Minibinder design against a Desulfobotulus nucleotidyltransferase domain-containing protein

The target is a nucleotidyltransferase domain-containing protein from Desulfobotulus.

Target sequence: MEGDRAFGLPDGVLAKIIEAVFACEGVRELLLFGSRAKGNFRTGSDIDLALVGEGLTLKDLNRIRVRLDDLCLPYTIDLVDYGNIQDLRVKAHIDRKGIVLASRNEKKAVPFCQ

Starting binder sequence: QEELRSLRAQFAALSRYADERRAYMSGPELSIAANYFDRLYRQLSRLAREGPSPEVRALRRAAALAMIRFLDRFERERREREERERQQ

Structure prediction before any mutation:
């Protein structure tokens, strides 16, 4: 993932995160938000992630949390379900500055064609 | 330190309550309990940002696992009750 370094992460970290998240079949998209998406992160900043998908349950969310914790990365990973965000400031930030890290349907990536 | 001790006590109390009431919880009671586990997880995540702590990380993971087991148990017990009622 060439984007890892843009977010201050070692190579391969995002790939591991994406794999753990997409093991949950209900996840359609994974977004990065927070300081790493804004570019004002520090060493040790959280990795803030939002899940997009229909029918995601609290059990799904917690299964993903456990998988992410099992990666034993030296980062605190915060995970939110986009469809259940209560804090409108957080939702607005994700809408404005969120960066799509991955989508389940790889075939949806459209080549640049003029 | 005081906050971690408090969160650990809250986790233990909630886990004990959920074990004792698993077959009798109503939908609203389930929602309240699930929200409490989620709240504990988020408070532990905030505490983890204040510095590395294996104990905080372990308790946070335990909270997530407890929620999974609680919801699995509730769903199984509800399904079994509905099946018994269908066969009367």
């Amino acid at each position: 993932m060439e984007g890892d370094r843009a977010f201050g992460l070692p190579d391969g970290v995002l790939a591991k995160i994406i794999e753990a998240v997409f093991a949950c079949e209900g996840v359609r998209e994974l977004l990065l938000f927070g300081s790493r998406a804004k570019g004002n992160f520090r060493t040790g900043s959280d990795i803030d992630l939002a899940l997009v998908g229909e029918g995601l349950t609290l059990k799904d969310l917690n299964r993903i949390r456990v998988r992410l914790d099992d990666l034993c990365l030296p980062y605190t990973i915060d995970l939110v379900d986009y469809g259940n965000i209560q804090d409108l400031r957080v939702k607005a930030h994700i809408d404005r500055k969120g960066i799509v890290l991955a989508s389940r349907n790889e075939k949806k990536a459209v080549p640049f064609c003029q | 330190q005081e906050e971690l001790r408090s969160l650990r006590a809250q986790f233990a109390a909630l886990s004990r309550y959920a074990d004792e009431r698993r077959a009798y919880m109503s939908g609203p009671e389930l929602s309240i309990a699930a929200n409490y586990f989620d709240r504990l997880y988020r408070q532990l995540s905030r505490l983890a940002r204040e510095g590395p702590s294996p104990e905080v990380r372990a308790l946070r993971r335990a909270a997530a696992l407890a929620m999974i087991r609680f919801l699995d148990r509730f769903e199984r017990e509800r399904r079994e009750r509905e099946e018994r009622e269908r066969q009367q």

All structures here are computed, and the effect of each change is inferred from the modelled interface, not measured.

Round 1. A64->F + I68->V + D72->N is predicted to be severely damaging. In the starting design, our incumbent, binder A64 rests against target N62, I68 against target K59, N62 and R63, and D72 forms salt bridges with K59 and R63. The variant has no reliable docked position. Phenylalanine may crowd a tight spot, and asparagine gives up a complementary charge, but simultaneous changes cannot be judged separately.

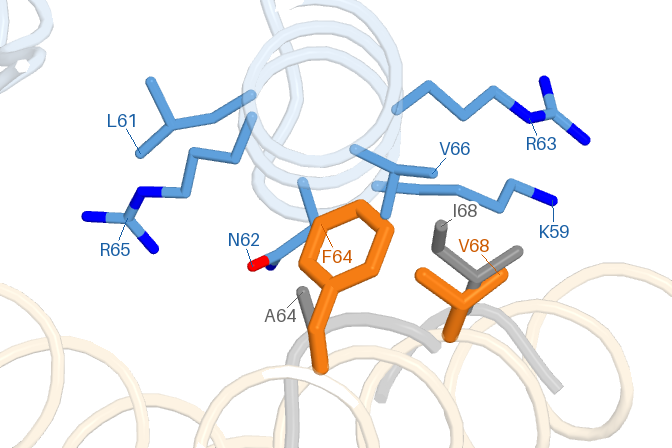
I68->V and A64->F overlaid on the incumbent's pose near target K59, N62 and R63, with old side chains gray, new ones orange and target residues blue. Dashes in these pictures mark polar contacts in a single prediction; only those that persist from model to model count as bonds in the text.

Round 2. With D38->L + R49->Y + R57->K, predicted affinity falls sharply. Binder D38 pairs with target R65, while R49 lies against target T76 and pairs with D46 and D78. Binder R57 only grazes target D69 and C72. Removing charges at 38 and 49 plausibly explains why the variant cannot be placed with confidence.

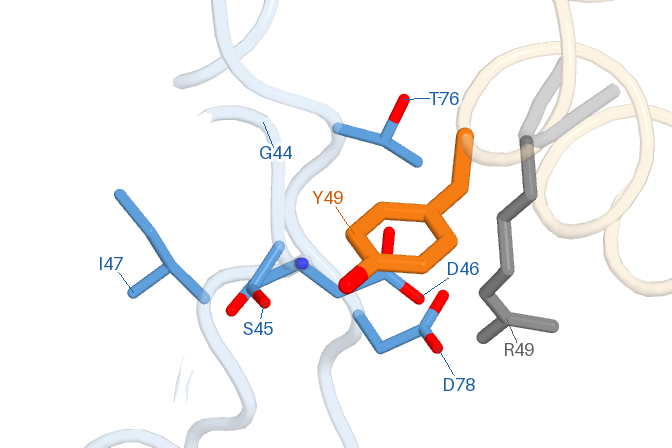
R49->Y overlaid on the incumbent's pose near target D46, T76 and D78.

Round 3. R61->E + I68->L + L71->F greatly reduces predicted binding. Binder R61 forms a salt bridge with target D70, so glutamate would turn attraction into repulsion. The other changes reshape binder side chains that lean on target K59. Any of these could account for the lack of a dependable complex.

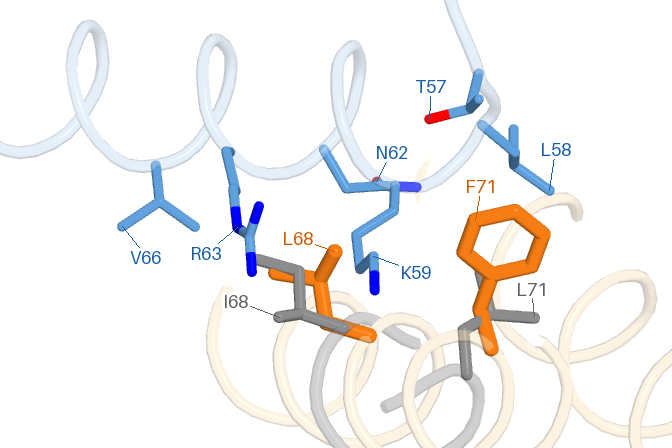
I68->L and L71->F overlaid on the incumbent's pose near target L58, K59, N62 and R63.

Round 4. R78->L is predicted to be advantageous, and the variant becomes the incumbent. Neither side chain at this position in the binder's third helix touches the target consistently, so the contacts do not explain the gain.

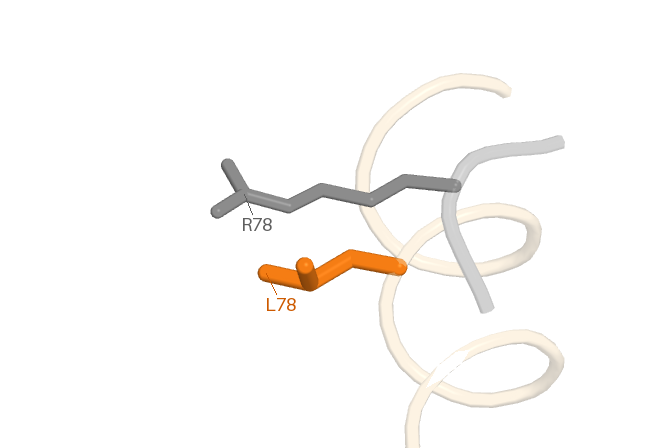
R78->L, with no target residue close enough to be drawn.

Round 5. Predicted affinity falls steeply with R49->K + R57->N + L65->E, and no convincing pose emerges. In the incumbent, binder R49 pairs with target D46 and D78, R57 now pairs with target D69, and L65 covers target V66. Lysine keeps a positive charge but lacks arginine's broad hydrogen-bonding head, asparagine is neutral, and glutamate sets a charge against a hydrophobic neighbour. Each is a possible cause.

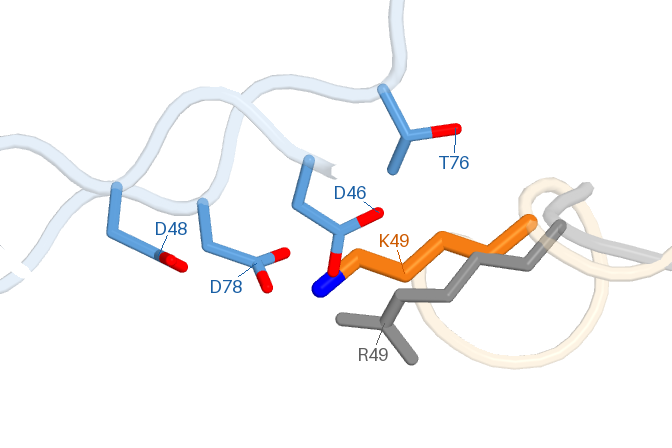
R49->K overlaid on the incumbent's pose near target D46, D48, T76 and D78.

Round 6. R61->N + D72->N + E75->V is predicted to be very damaging. Binder R61 pairs with target D70, D72 with target K59 and R63, and E75 with target K59. All the replacements are uncharged, so lost electrostatic attraction probably explains why the binder finds no clear placement.

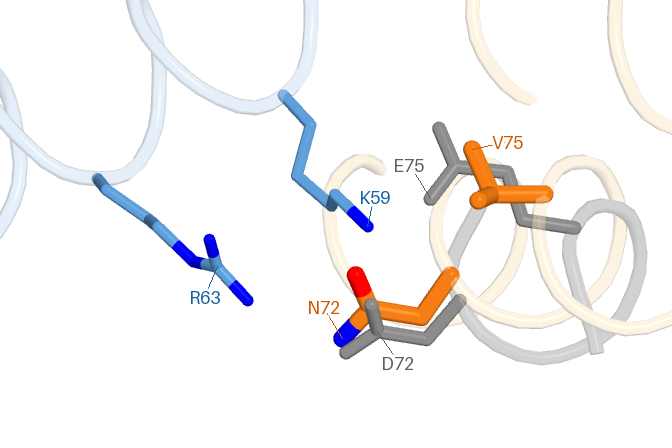
D72->N and E75->V overlaid on the incumbent's pose near target K59 and R63.

Round 7. I68->V is predicted to be tolerated, and the incumbent stays. Valine, one carbon smaller, still meets target K59, N62 and R63. Elsewhere, binder R57 gains hydrogen bonds to the backbone of target L73 and Y75, while binder L65 loses touch with target V66. This result shifts suspicion in round 1 toward A64->F or D72->N.

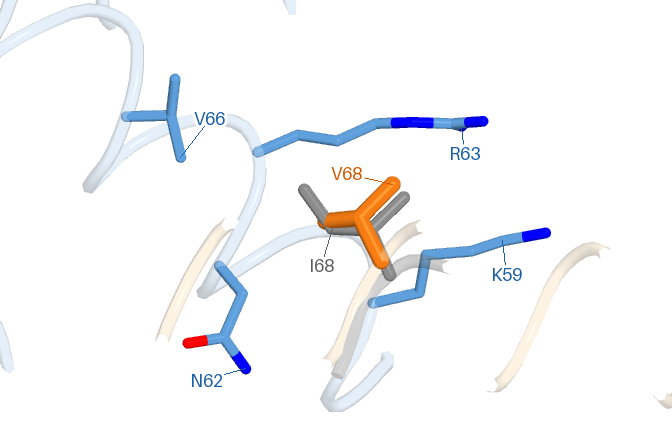
I68->V beside target K59, N62, R63 and V66.

Round 8. After R61->Q, predicted binding is heavily reduced. Glutamine is polar and can hydrogen bond, but it cannot reproduce the binder arginine's salt bridge with target D70, and the complex is no longer modelled reliably. Losing R61 could therefore have been enough to cause the declines in rounds 3 and 6.

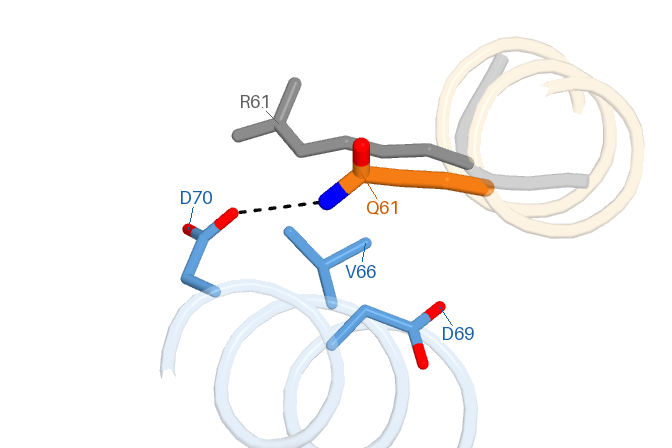
R61->Q overlaid on the incumbent's pose near target V66, D69 and D70.

Round 9. R61->F makes predicted affinity fall a long way. An aromatic ring might cover nearby target V66, but it offers no charge to target D70, and no trustworthy pose results. With polar and hydrophobic replacements faring alike, the likely requirement at binder position 61 is arginine's positive charge, perhaps together with its reach.

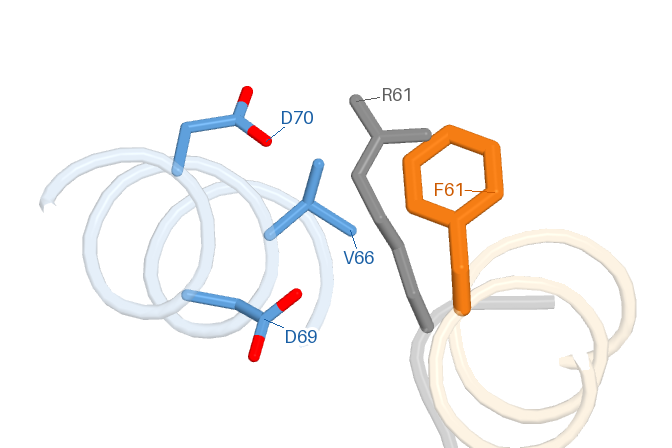
R61->F overlaid on the incumbent's pose near target V66, D69 and D70.

Round 10. With D38->E, predicted affinity rises, and the change is carried forward. The salt bridge with target R65 persists, and the longer side chain may let the binder settle differently. Binder A48 takes over from R49 against target T76, while R57 and R60 gain hydrogen bonds to the backbone of target L73 and I77, respectively. The gain comes even though binder R60 lets go of target D69, and binder D72 of target R63.

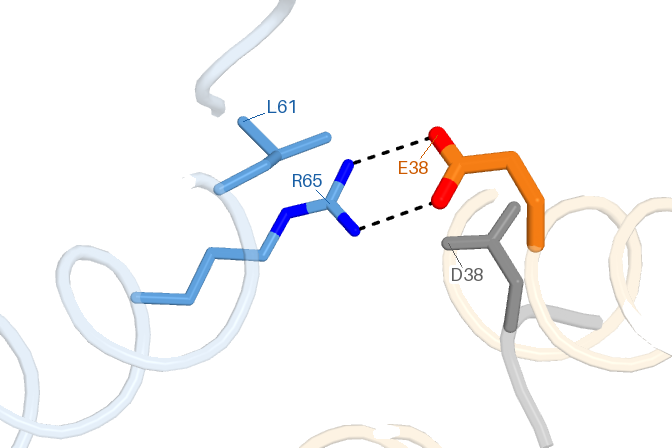
D38->E beside target L61 and R65.

Round 11. E75->D leaves predicted binding essentially unchanged, so the incumbent keeps E75. The shorter acid still pairs with target K59. Binder D72 regains target R63, while I68 slips off K59. Either acid seems to serve here, perhaps because a flexible lysine can adjust to its partner.

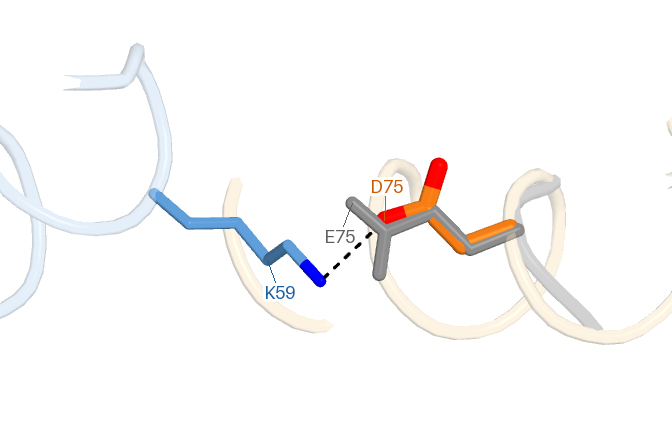
E75->D beside target K59.

Round 12. E38->I + M67->T + L71->Q is predicted to be strongly damaging, and the variant's placement is uncertain. Isoleucine cannot keep binder E38's salt bridge with target R65. Threonine shortens the binder side chain lying on target N62, and glutamine puts a polar group where L71 covers target L58 and K59. The share owed to each is unknown.

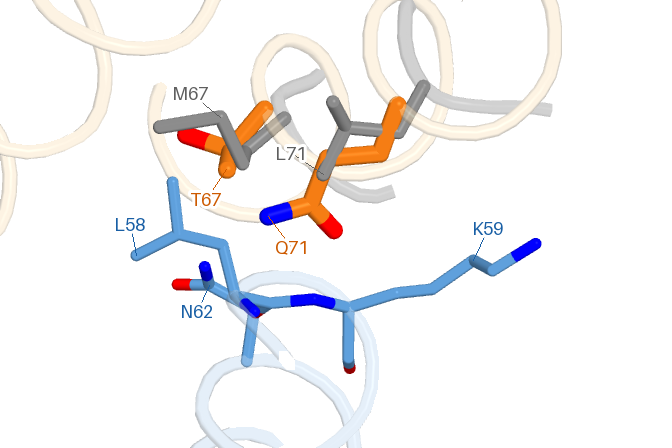
L71->Q and M67->T overlaid on the incumbent's pose near target L58, K59 and N62.

Round 13. A12->E is predicted to be tolerated, but is not adopted. This position in the binder's first helix has no lasting contact with the target before or after, so the added charge apparently has little to act on.

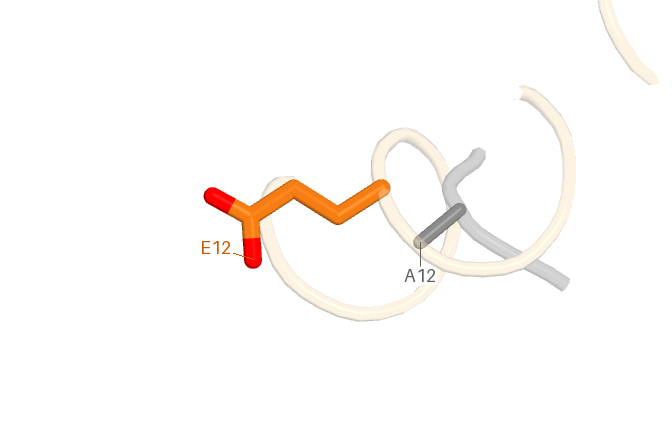
A12->E, with no target residue close enough to be drawn.

Round 14. Predicted binding is improved by S26->N + M67->T + D72->E, which gives a new incumbent. Binder position 26, in a loop, stays out of steady contact. Where binder M67 touched target N62, T67 touches both N62 and L58, and the acid at 72 switches from target K59 to R63. Binder E38 also comes to lie on target L58 and hydrogen bond to N62. A closer fit along this target helix may be responsible, though no single change can take the credit. M67->T now looks an unlikely sole cause of the loss in round 12.

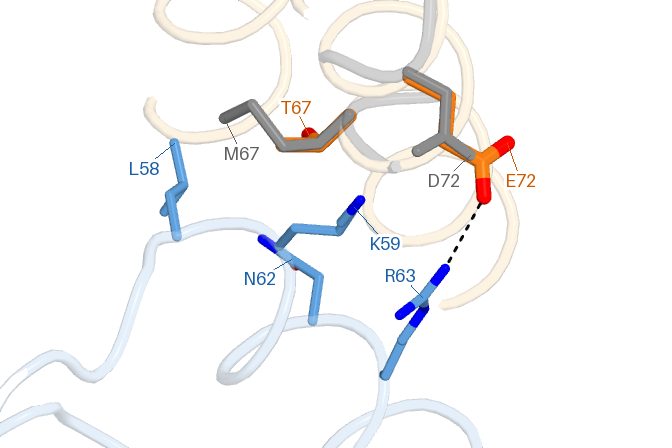
D72->E and M67->T beside target L58, K59, N62 and R63.

Round 15. Y41->E + R57->V + E75->L brings a large fall in predicted affinity. Binder Y41 lies against target R65, R57 engages target D69 and the backbone of L73, and E75 pairs with target K59. Glutamate could attract R65 but lacks the ring's flat surface, and neither valine nor leucine can form a salt bridge. These losses together may explain the absence of a well-defined complex.

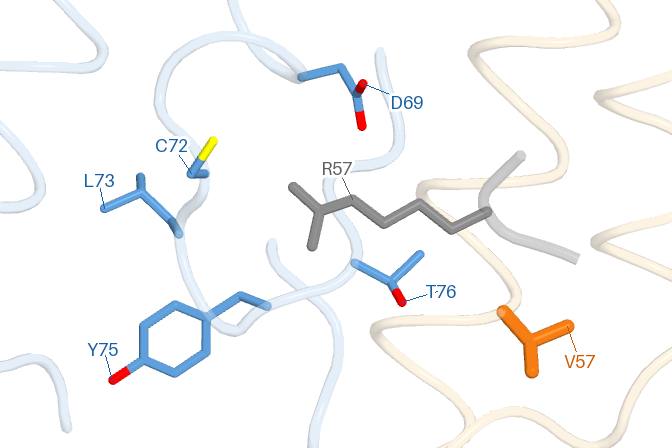
R57->V overlaid on the incumbent's pose near target D69, C72, L73 and Y75.

Round 16. For E38->R, predicted binding is drastically reduced. Binder E38 touches target L58, hydrogen bonds to N62 and pairs with R65. Arginine would bring a like charge up to R65, and the variant has no credible docked arrangement. The loss of an acid here may also underlie rounds 2 and 12.

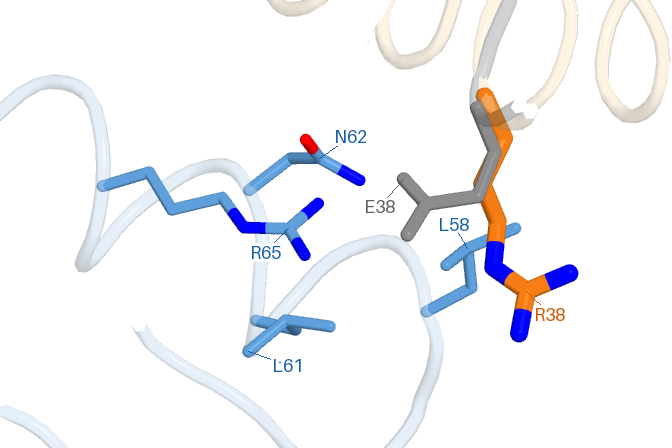
E38->R overlaid on the incumbent's pose near target L58, L61, N62 and R65.

Round 17. Q88->N leaves predicted binding about the same, and the incumbent stands. This is a conservative exchange at the binder's C-terminus, where neither amide makes a persistent contact with the target.

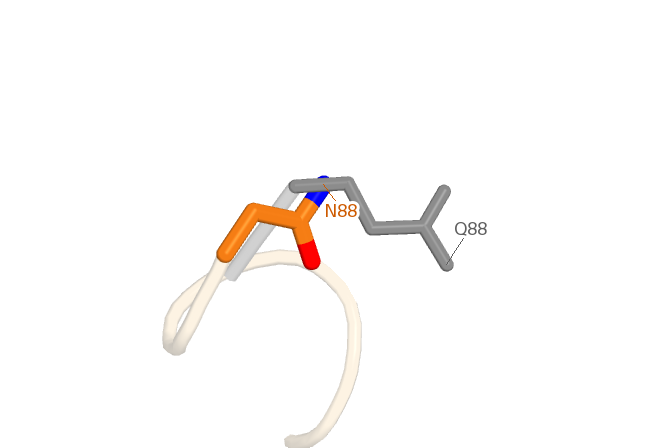
Q88->N, with no target residue close enough to be drawn.

Round 18. A64->T is predicted to be damaging, though less so than the changes that unsettle the whole pose, and it is dropped. Threonine keeps the contact with target N62 and adds V66. Binder E75 presses closer to target K59, but I68 loses that contact. The branched side chain may be too bulky where the helices meet, which would also fit the phenylalanine in round 1.

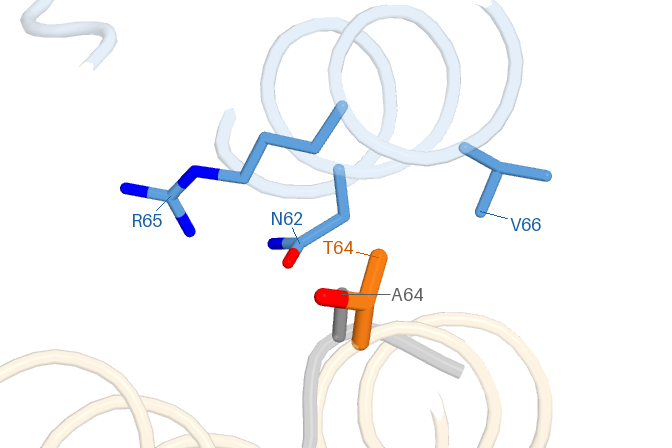
A64->T beside target N62, R65 and V66.

The best design overall is the incumbent from round 14, carrying S26->N + D38->E + M67->T + D72->E + R78->L. Its predicted binding is much improved over the start, and its interface is modelled with confidence.

Final binder sequence: QEELRSLRAQFAALSRYADERRAYMNGPELSIAANYFERLYRQLSRLAREGPSPEVRALRRAAALATIRFLERFERELREREERERQQ

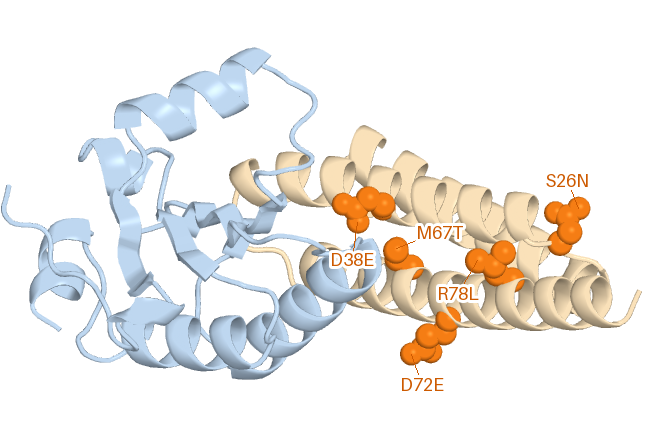
The whole final complex, with the target pale blue, the binder pale orange and side chains that differ from the start as orange spheres.

The predictions favor a binder that answers the target's charges on either side of a closely packed centre. The target's basic residues call for acids: binder 38, preferably glutamate, for R65, binder 72 for R63, and either glutamate or aspartate at binder 75 for K59. The target's acidic residues call for arginines: binder R61 for D69 and D70, R57 for D69, R49 for D46, D48 and D78, and R60 for D78. Binder R57 and R60 also hydrogen bond to the target's backbone. Single changes support positions 38 and 61 most firmly, whereas 49, 57 and 72 were only changed in combinations and 60 was never varied.

In the centre, the predictions favor a small alanine at binder 64 against target N62, and isoleucine or valine at 68 against target K59, N62 and R63. Binder T67 and L71 cover target L58, L65 covers target V66, Y41 lies on target R65 and A48 on target T76, although none of these was tested alone. Leucine at binder 78 is favored over arginine for reasons the contacts do not reveal. The changes to avoid are replacing R61 with a neutral residue, putting a positive charge at 38, enlarging A64 and removing several salt bridges at once.